Substitutions in a minibinder against a chalcone isomerase domain-containing protein

The target is a chalcone isomerase domain-containing protein from Alteromonadaceae.

Target sequence: MANPVAELKKVGAAKLEIFFFDIYFSTLFSADGNYQENTFPIALKIKYLRDIKSKDLLERTQQEWQKLGYSDEDTQPWLEKLATMWPNINKHDELTLLVQSDGTSEFYLNDEAIGEIQDTKFGRHFLAIWLDKNCSYPKLRKQLIGGE

Starting binder sequence: DYFFKNFSSLEIDIQWLLVILINDSDLSKKEAEEIYKEVIKEIKKSKGANKELIKKVKKIIKRYLKKRFQ

Predicted structure:
């Protein structure tokens, strides 16, 4: 059993609601409990409140990357790696990304490591979905980085 | 407060939500298609992606969920 955030401190937390449906609860962790851009280690833990198929997680990830202006050429290799490791999500499952101090990434489903991504550009681009100033949910971003 | 930046973001969110609700058996596929058609009609009538449009979309969704729990 592994705890990917055992040595990290909570930065902030937020719940994603779409209209009046709770989708997931998210928590951001860092080494010292503060958020700084491109500073590792950093972890994002997402507790899902719904069943979600891996195919739909991948499609949503692709859509969010496209909205941030990332090219499909850059993101397609990442989507292919995610497809090999992301299972279908059951309600109350926790999916955690840990971006390690060397910039590499590891995913955990609950307390089990389910895959690694060695490309050190991946972690920043994946976290941008929640943390970029142009992300889809500015209020959620504010809460995650330690704001109100 | 739920907020979206433009119509494209609203469409993506409603598509995501509808897929989730089908998987949870809260909506049939037919009901989800009907919700989506109604939402698109409201988007075409709206002058912007604003709070009034959000209220209308919420009403549409609630109406179909009420039918589910009769």
């Amino acid at each position: 059993m592994a705890n990917p955030v055992a040595e990290l401190k909570k930065v902030g937390a937020a719940k994603l609601e779409i209209f009046f449906f709770d989708i997931y609860f998210s928590t951001l962790f860092s080494a010292d409990g503060n958020y700084q851009e491109n500073t590792f280690p950093i972890a994002l833990k997402i507790k899902y409140l719904r069943d979600i198929k891996s195919k739909d997680l991948l499609e949503r990830t692709q859509q969010e990357w496209q909205k941030l202006g990332y090219s499909d050429e850059d993101t397609q290799p990442w989507l292919e790696k995610l497809a090999t490791m992301w299972p279908n999500i059951n309600k109350h499952d926790e999916l955690t990304l840990l971006v390690q101090s060397d910039g590499t990434s590891e995913f955990y489903l609950n307390d089990e490591a389910i895959g690694e991504i060695q490309d050190t550009k991946f972690g920043r681009h994946f976290l941008a979905i929640w943390l970029d100033k142009n992300c889809s949910y500015p209020k959620l971003r504010k809460q995650l980085i330690g704001g109100e | 407060d739920y907020f979206f930046k433009n119509f494209s973001s609203l469409e993506i969110d409603i598509q995501w939500l509808l897929v989730i609700l089908i998987n949870d058996s809260d909506l049939s596929k037919k009901e989800a298609e009907e919700i989506y058609k109604e939402v698109i009609k409201e988007i075409k009538k709206s002058k912007g992606a604003n709070k009034e449009l959000i209220k209308k979309v919420k009403k549409i969704i609630k109406r179909y969920l009420k039918k589910r729990f009769q």

All structures here were predicted, and every verdict on binding was computed from them rather than measured.

1. The first mutant was N23H + V57N. Binder N23, in helix 1, had rested against target K53, and binder V57, in helix 3, against target F19. It was predicted to be a far worse binder than the parent sequence, the best design so far. No reliable pose emerged. A polar asparagine may suit an aromatic neighbour poorly, but either substitution could have been responsible.

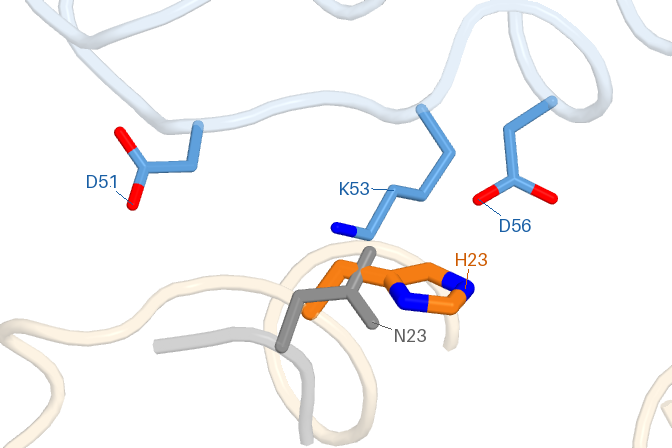
N23H near target D51, K53 and D56, with the old side chain gray, the new one orange and target residues blue. Throughout, dashed lines are the polar contacts of just the one model drawn; the text counts only contacts that most of the models share.

2. I54L altered a helix 3 residue that also lay against target F19. Compared with the parent sequence, it was predicted to reduce affinity. Leucine made no consistent target contact, and the binder shifted, losing the hydrogen bond from its S9 to target K67. Since the two side chains are isomers, shape probably mattered.

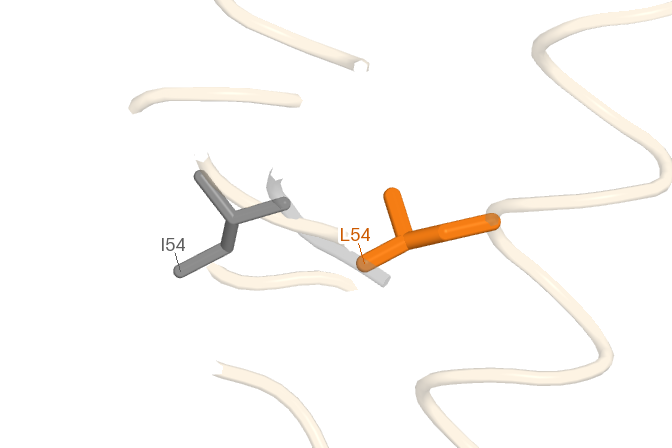
I54L, with the old binder laid onto the new pose and no target residue near enough to draw.

3. In K5S + D13G, binder loop residue K5 had only grazed target K133, N134 and C135. Binder D13, in helix 1, had touched target I18 and Y137, with a salt bridge to R60 and a hydrogen bond to Y137. Predicted binding suffered. The serine gained hydrogen bonds to the backbone of target C135 and S136, but glycine gave up both of aspartate's polar bonds, plausibly the greater effect.

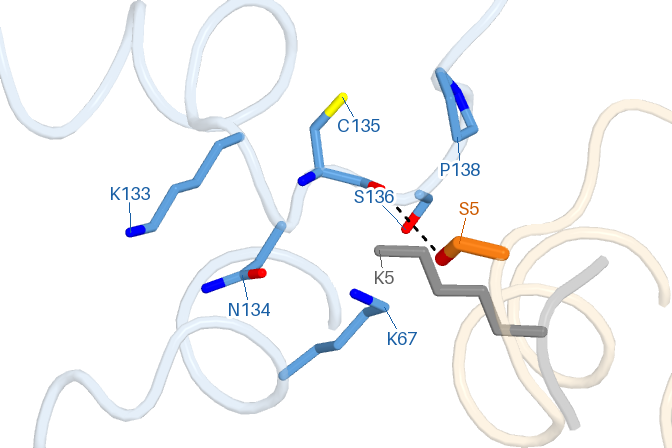
K5S beside target K67, K133 to S136, and P138.

4. D13I + K58W replaced the same aspartate along with binder K58, which lay against target F19 and F20 from helix 3. Set against the parent sequence, this mutant was a much weaker binder in the prediction. Its placement was uncertain. Isoleucine cannot pair with target R60, though the bulky tryptophan may also have interfered.

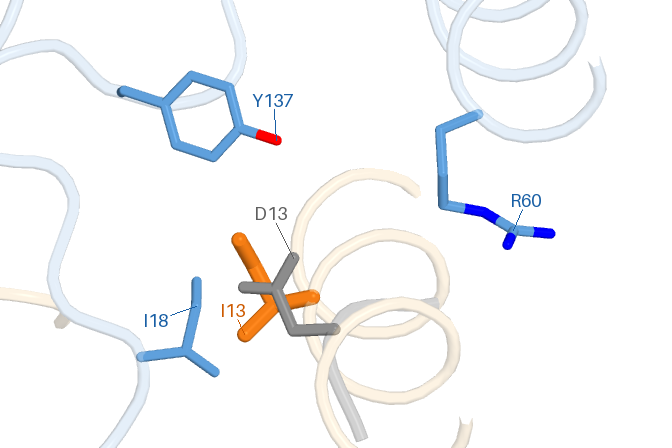
D13I with target I18, R60 and Y137.

5. L17I + I61F changed binder L17, which met target I18 and F21 from helix 1, and binder I61, which spanned target F19, F20 and F21 from helix 3. The expected effect on affinity was severely detrimental. The binder moved, its residue 17 traded target F21 for F19, and the new phenylalanine found no stable contact. The larger ring may not have fitted this aromatic patch.

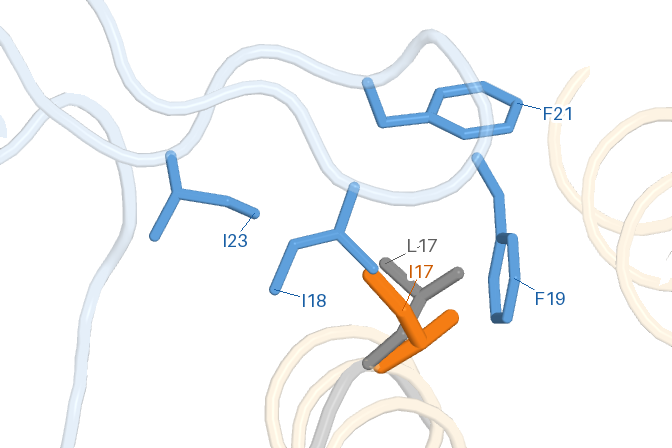
L17I among target I18, F19, F21 and I23.

6. N23D put a charge on the binder residue resting against target K53. As a result, predicted affinity fell. The aspartate still touched K53 but formed no salt bridge, and it sat near target D56, where like charges probably repelled.

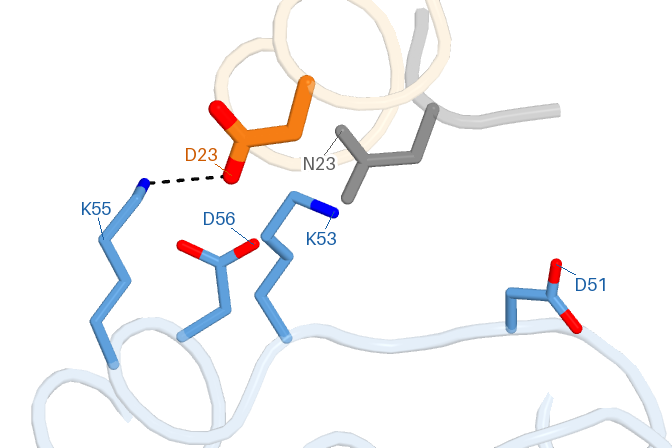
N23D near target D51, K53, K55 and D56.

7. L21F enlarged a helix 1 leucine that packed against target F21. The mutant was modelled as a far worse binder than the parent sequence. The new ring kept that contact, while binder I20 parted from target I52. These small changes did not explain so large a drop.

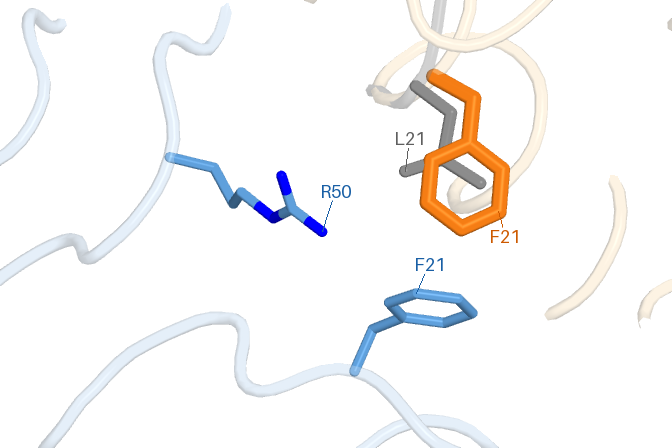
L21F beside target F21 and R50.

8. L17A trimmed the binder side chain that touched target I18 and F21. Relative to the parent sequence, it was predicted to reduce affinity sharply. Alanine reached only target F19, and the binder settled differently, without its hydrogen bond from S9 to target K67. A methyl group was probably too small to fill this hydrophobic space.

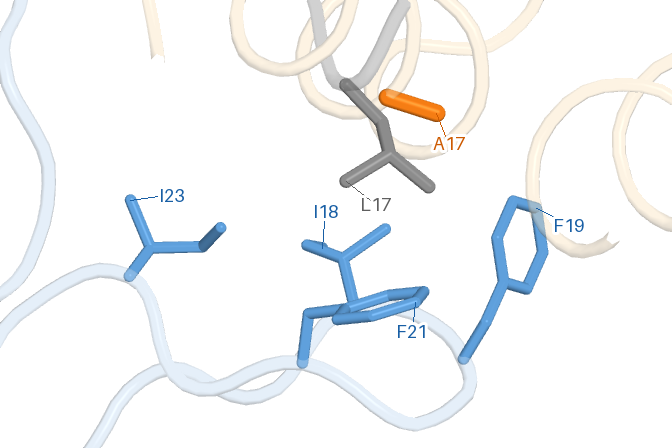
L17A among target I18, F19, F21 and I23.

9. In I20V + L65K, binder I20 had nestled among target I23, R50 and I52, while L65 in helix 3 had touched target F21. Binding declined in the prediction. Valine retained only R50, lysine had no lasting contact, and the shifted pose broke the salt bridge between binder D13 and target R60. Both substitutions withdrew hydrophobic packing, so either might account for the decline.

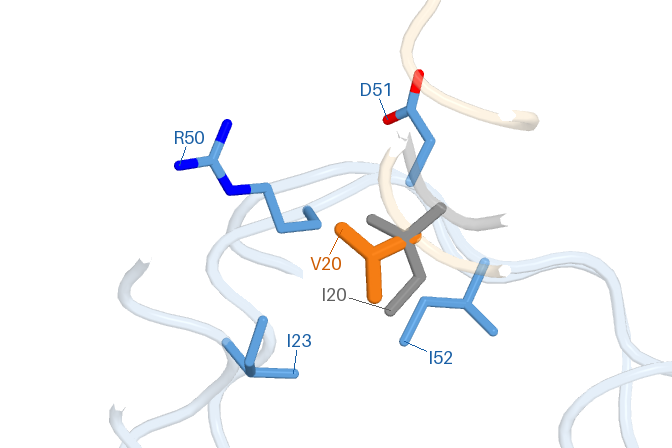
I20V with target I23, R50, D51 and I52.

10. D13L + I54M replaced the binder's partner for target R60 and Y137 and one of its contacts with target F19. Beside the parent sequence, this was computed to be a much weaker binder. No dependable complex was obtained. Loss of the aspartate's polar bonds was a likely cause, although position 54 had also proved sensitive.

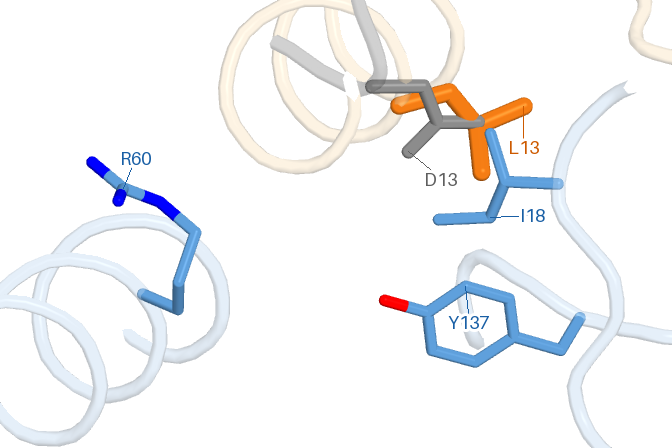
D13L with target I18, R60 and Y137.

11. D24M changed a helix 1 aspartate that formed a salt bridge with target R50 but also lay near the negative target D51. The predicted effect on affinity was detrimental. Methionine merely packed against R50, suggesting that the salt bridge had been worth more than relief from the neighbouring like charge.

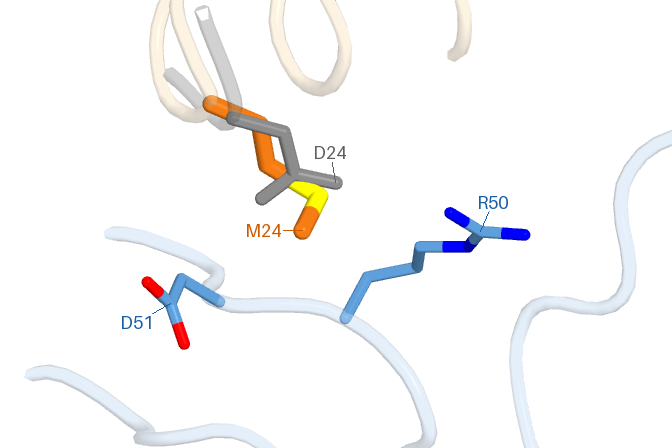
D24M beside target R50 and D51.

12. L17V + L65I altered binder residues that both touched target F21, with L17 also reaching target I18. Predicted affinity was neither appreciably gained nor lost, and the parent sequence was retained. Valine contacted target I18, F19 and F21, and isoleucine stayed on F21. Unlike alanine, valine apparently supplied enough bulk at position 17, at least in this pairing.

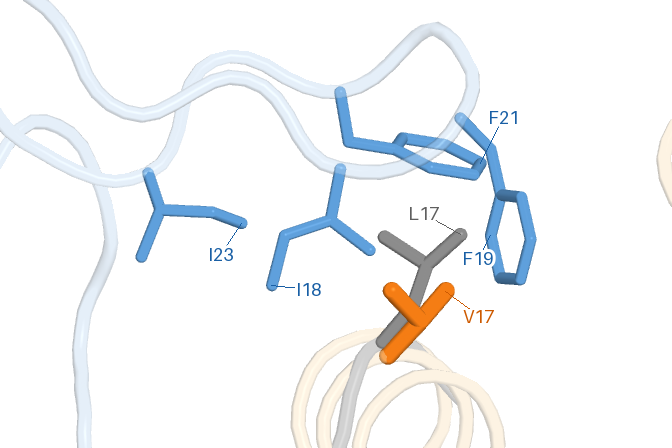
L17V among target I18, F19, F21 and I23.

13. W16F reduced the helix 1 aromatic residue lying against target I18, I52 and R60. The mutant was predicted to be a better binder and became the new parent sequence. Phenylalanine kept I52 and R60 and touched target L57 in place of I18. The smaller ring may have sat more comfortably in this largely hydrophobic site.

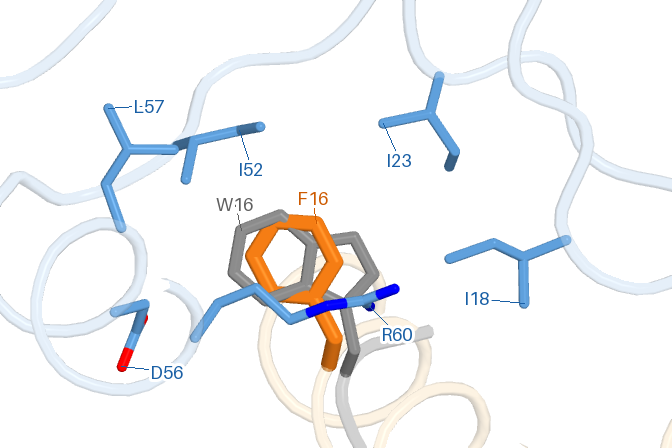
W16F amid target I18, I23, I52, D56, L57 and R60.

14. L10Y + D13V changed binder L10, a helix 1 contact for target F19, and the aspartate bonded to target R60 and Y137. Compared with the new parent sequence, it was expected to reduce affinity greatly. The binder could not be placed with confidence. As with isoleucine and leucine, a hydrophobic residue at position 13 accompanied an uncertain pose, though the tyrosine may have contributed.

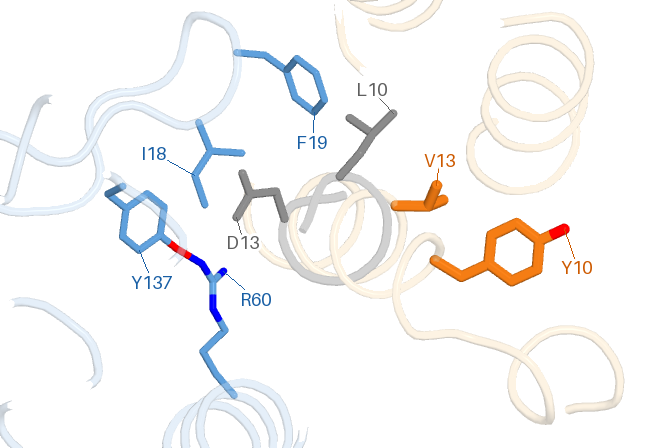
D13V and L10Y, laid onto the earlier design's pose, with target I18, F19, R60 and Y137.

15. N23D + I61W was tested next. In this parent sequence, binder N23 touched target K53 and hydrogen-bonded to the backbone of target D51, while binder I61 met target F19 and F20. Modelled binding suffered badly. Neither new residue held a target contact, and binder D24 lost its salt bridge to target R50. N23D alone had cost less in the earlier parent, hinting that the large ring added to the damage.

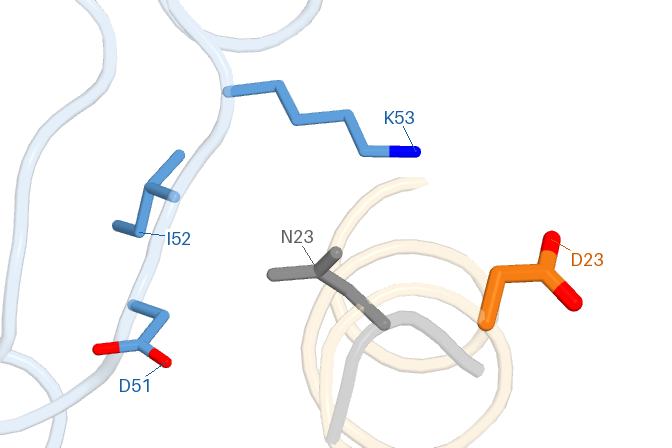
N23D near target D51, I52 and K53.

16. In L21Y + D26G, binder L21 had lain against target F21, and the binder's loop residue D26 had only brushed target R50. This mutant was a far weaker predicted binder than the parent sequence. It had no trustworthy pose. The result echoed L21F and suggested that position 21 accepted rings poorly, but the glycine's share was unknown.

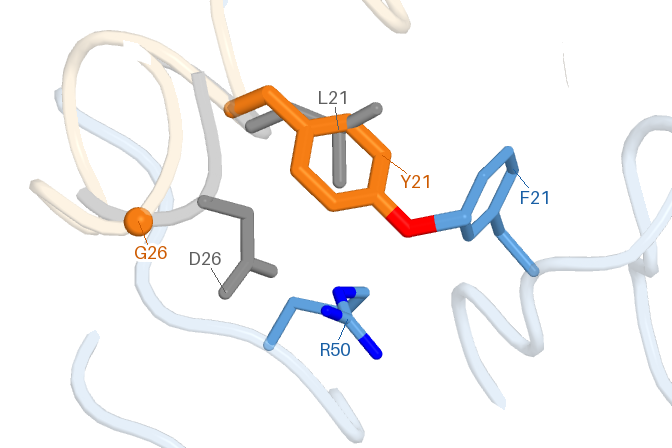
L21Y and D26G with target F21 and R50.

17. F16D + I20L changed binder F16, which touched target I52, L57 and R60, and binder I20, which touched target I23, R50 and I52. The computed effect on affinity was strongly detrimental. The prediction gave no convincing arrangement. Placing a carboxylate against hydrophobic side chains is costly, which probably mattered more than exchanging isoleucine for leucine.

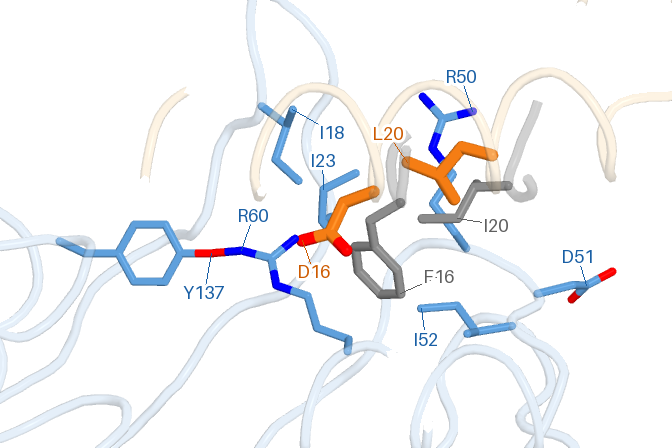
F16D and I20L, laid onto the earlier design's pose, with target I18, I23, R50, D51, I52, R60 and Y137.

18. I12Q + V19K replaced two hydrophobic helix 1 residues facing a polar target helix, where binder I12 had touched target R60 and Q63, and binder V19 had touched target D56. Predicted affinity was gained, and both substitutions entered the parent sequence. Glutamine hydrogen-bonded to target K67 and, through its backbone, to R60. Lysine stayed against target D56 and added a salt bridge to E59. Both seemed better matched to this charged surface, but neither was tested alone.

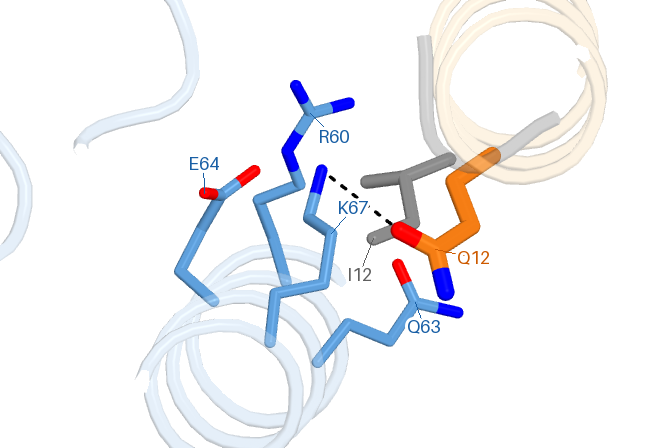
I12Q beside target R60, Q63, E64 and K67.

19. D13E + F16W lengthened the binder acid bonded to target R60 and Y137, and restored tryptophan where phenylalanine now touched target I18, I52, D56 and R60. The mutant was predicted to be a worse binder than the parent sequence. Glutamate kept both polar bonds and tryptophan hydrogen-bonded to the backbone of target D56, but binder K5 and S9 lost their hydrogen bonds to target N134 and K67. This fitted the earlier preference for phenylalanine, although glutamate's effect could not be separated.

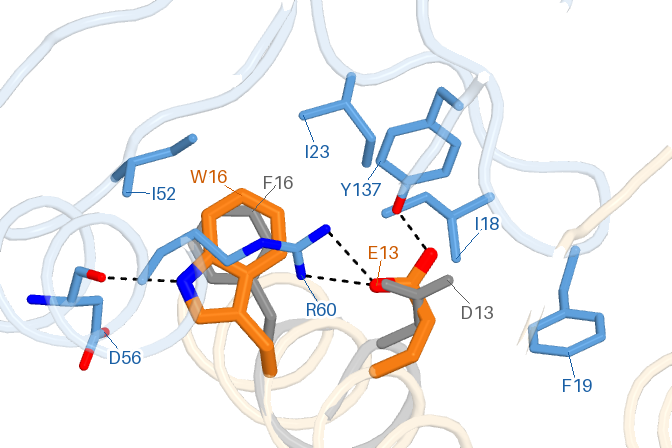
F16W and D13E with target I18, F19, I23, I52, D56, R60 and Y137.

The best design overall was mutant 18, carrying I12Q + W16F + V19K. Its interface was modelled with confidence, and it was predicted to bind far better than the starting design.

Final binder sequence: DYFFKNFSSLEQDIQFLLKILINDSDLSKKEAEEIYKEVIKEIKKSKGANKELIKKVKKIIKRYLKKRFQ

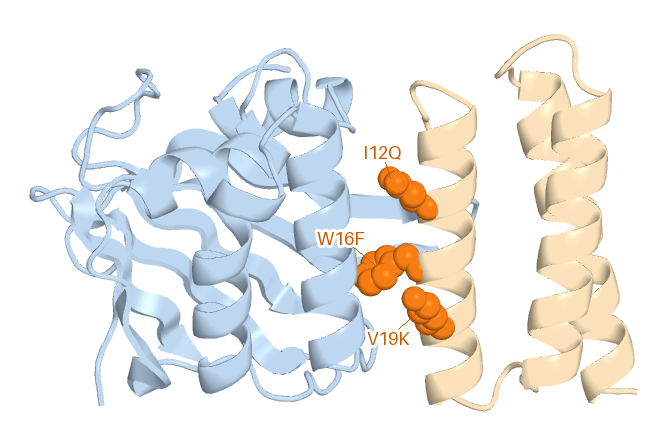
The final complex, with the target pale blue, the binder pale orange and side chains that differ from the start as orange spheres.

The predictions favored a hydrophobic core of closely fitted side chains. The target's I18, F19, F20 and F21 were covered mainly by aliphatic binder residues, including L10, I14, L17, L21, V57, I61 and L65. Beside them, target I52 was best served by phenylalanine at binder position 16 and isoleucine at 20. Position 54 preferred isoleucine to leucine, although its target contact was absent from the final model.

Around this core, the predictions favored complementary polar groups: an aspartate at binder position 13 for target R60 and Y137, another at 24 for target R50, and a neutral asparagine at 23. Glutamine at 12 and lysine at 19, introduced together, suited target K67 and E59.

The changes to avoid were aromatic rings at binder position 21, alanine at 17, an acid at 23 and loss of the acid at 24. Mutants with rings at 61, an acid at 16 or no acid at 13 also fared poorly in the predictions, though each carried a second substitution.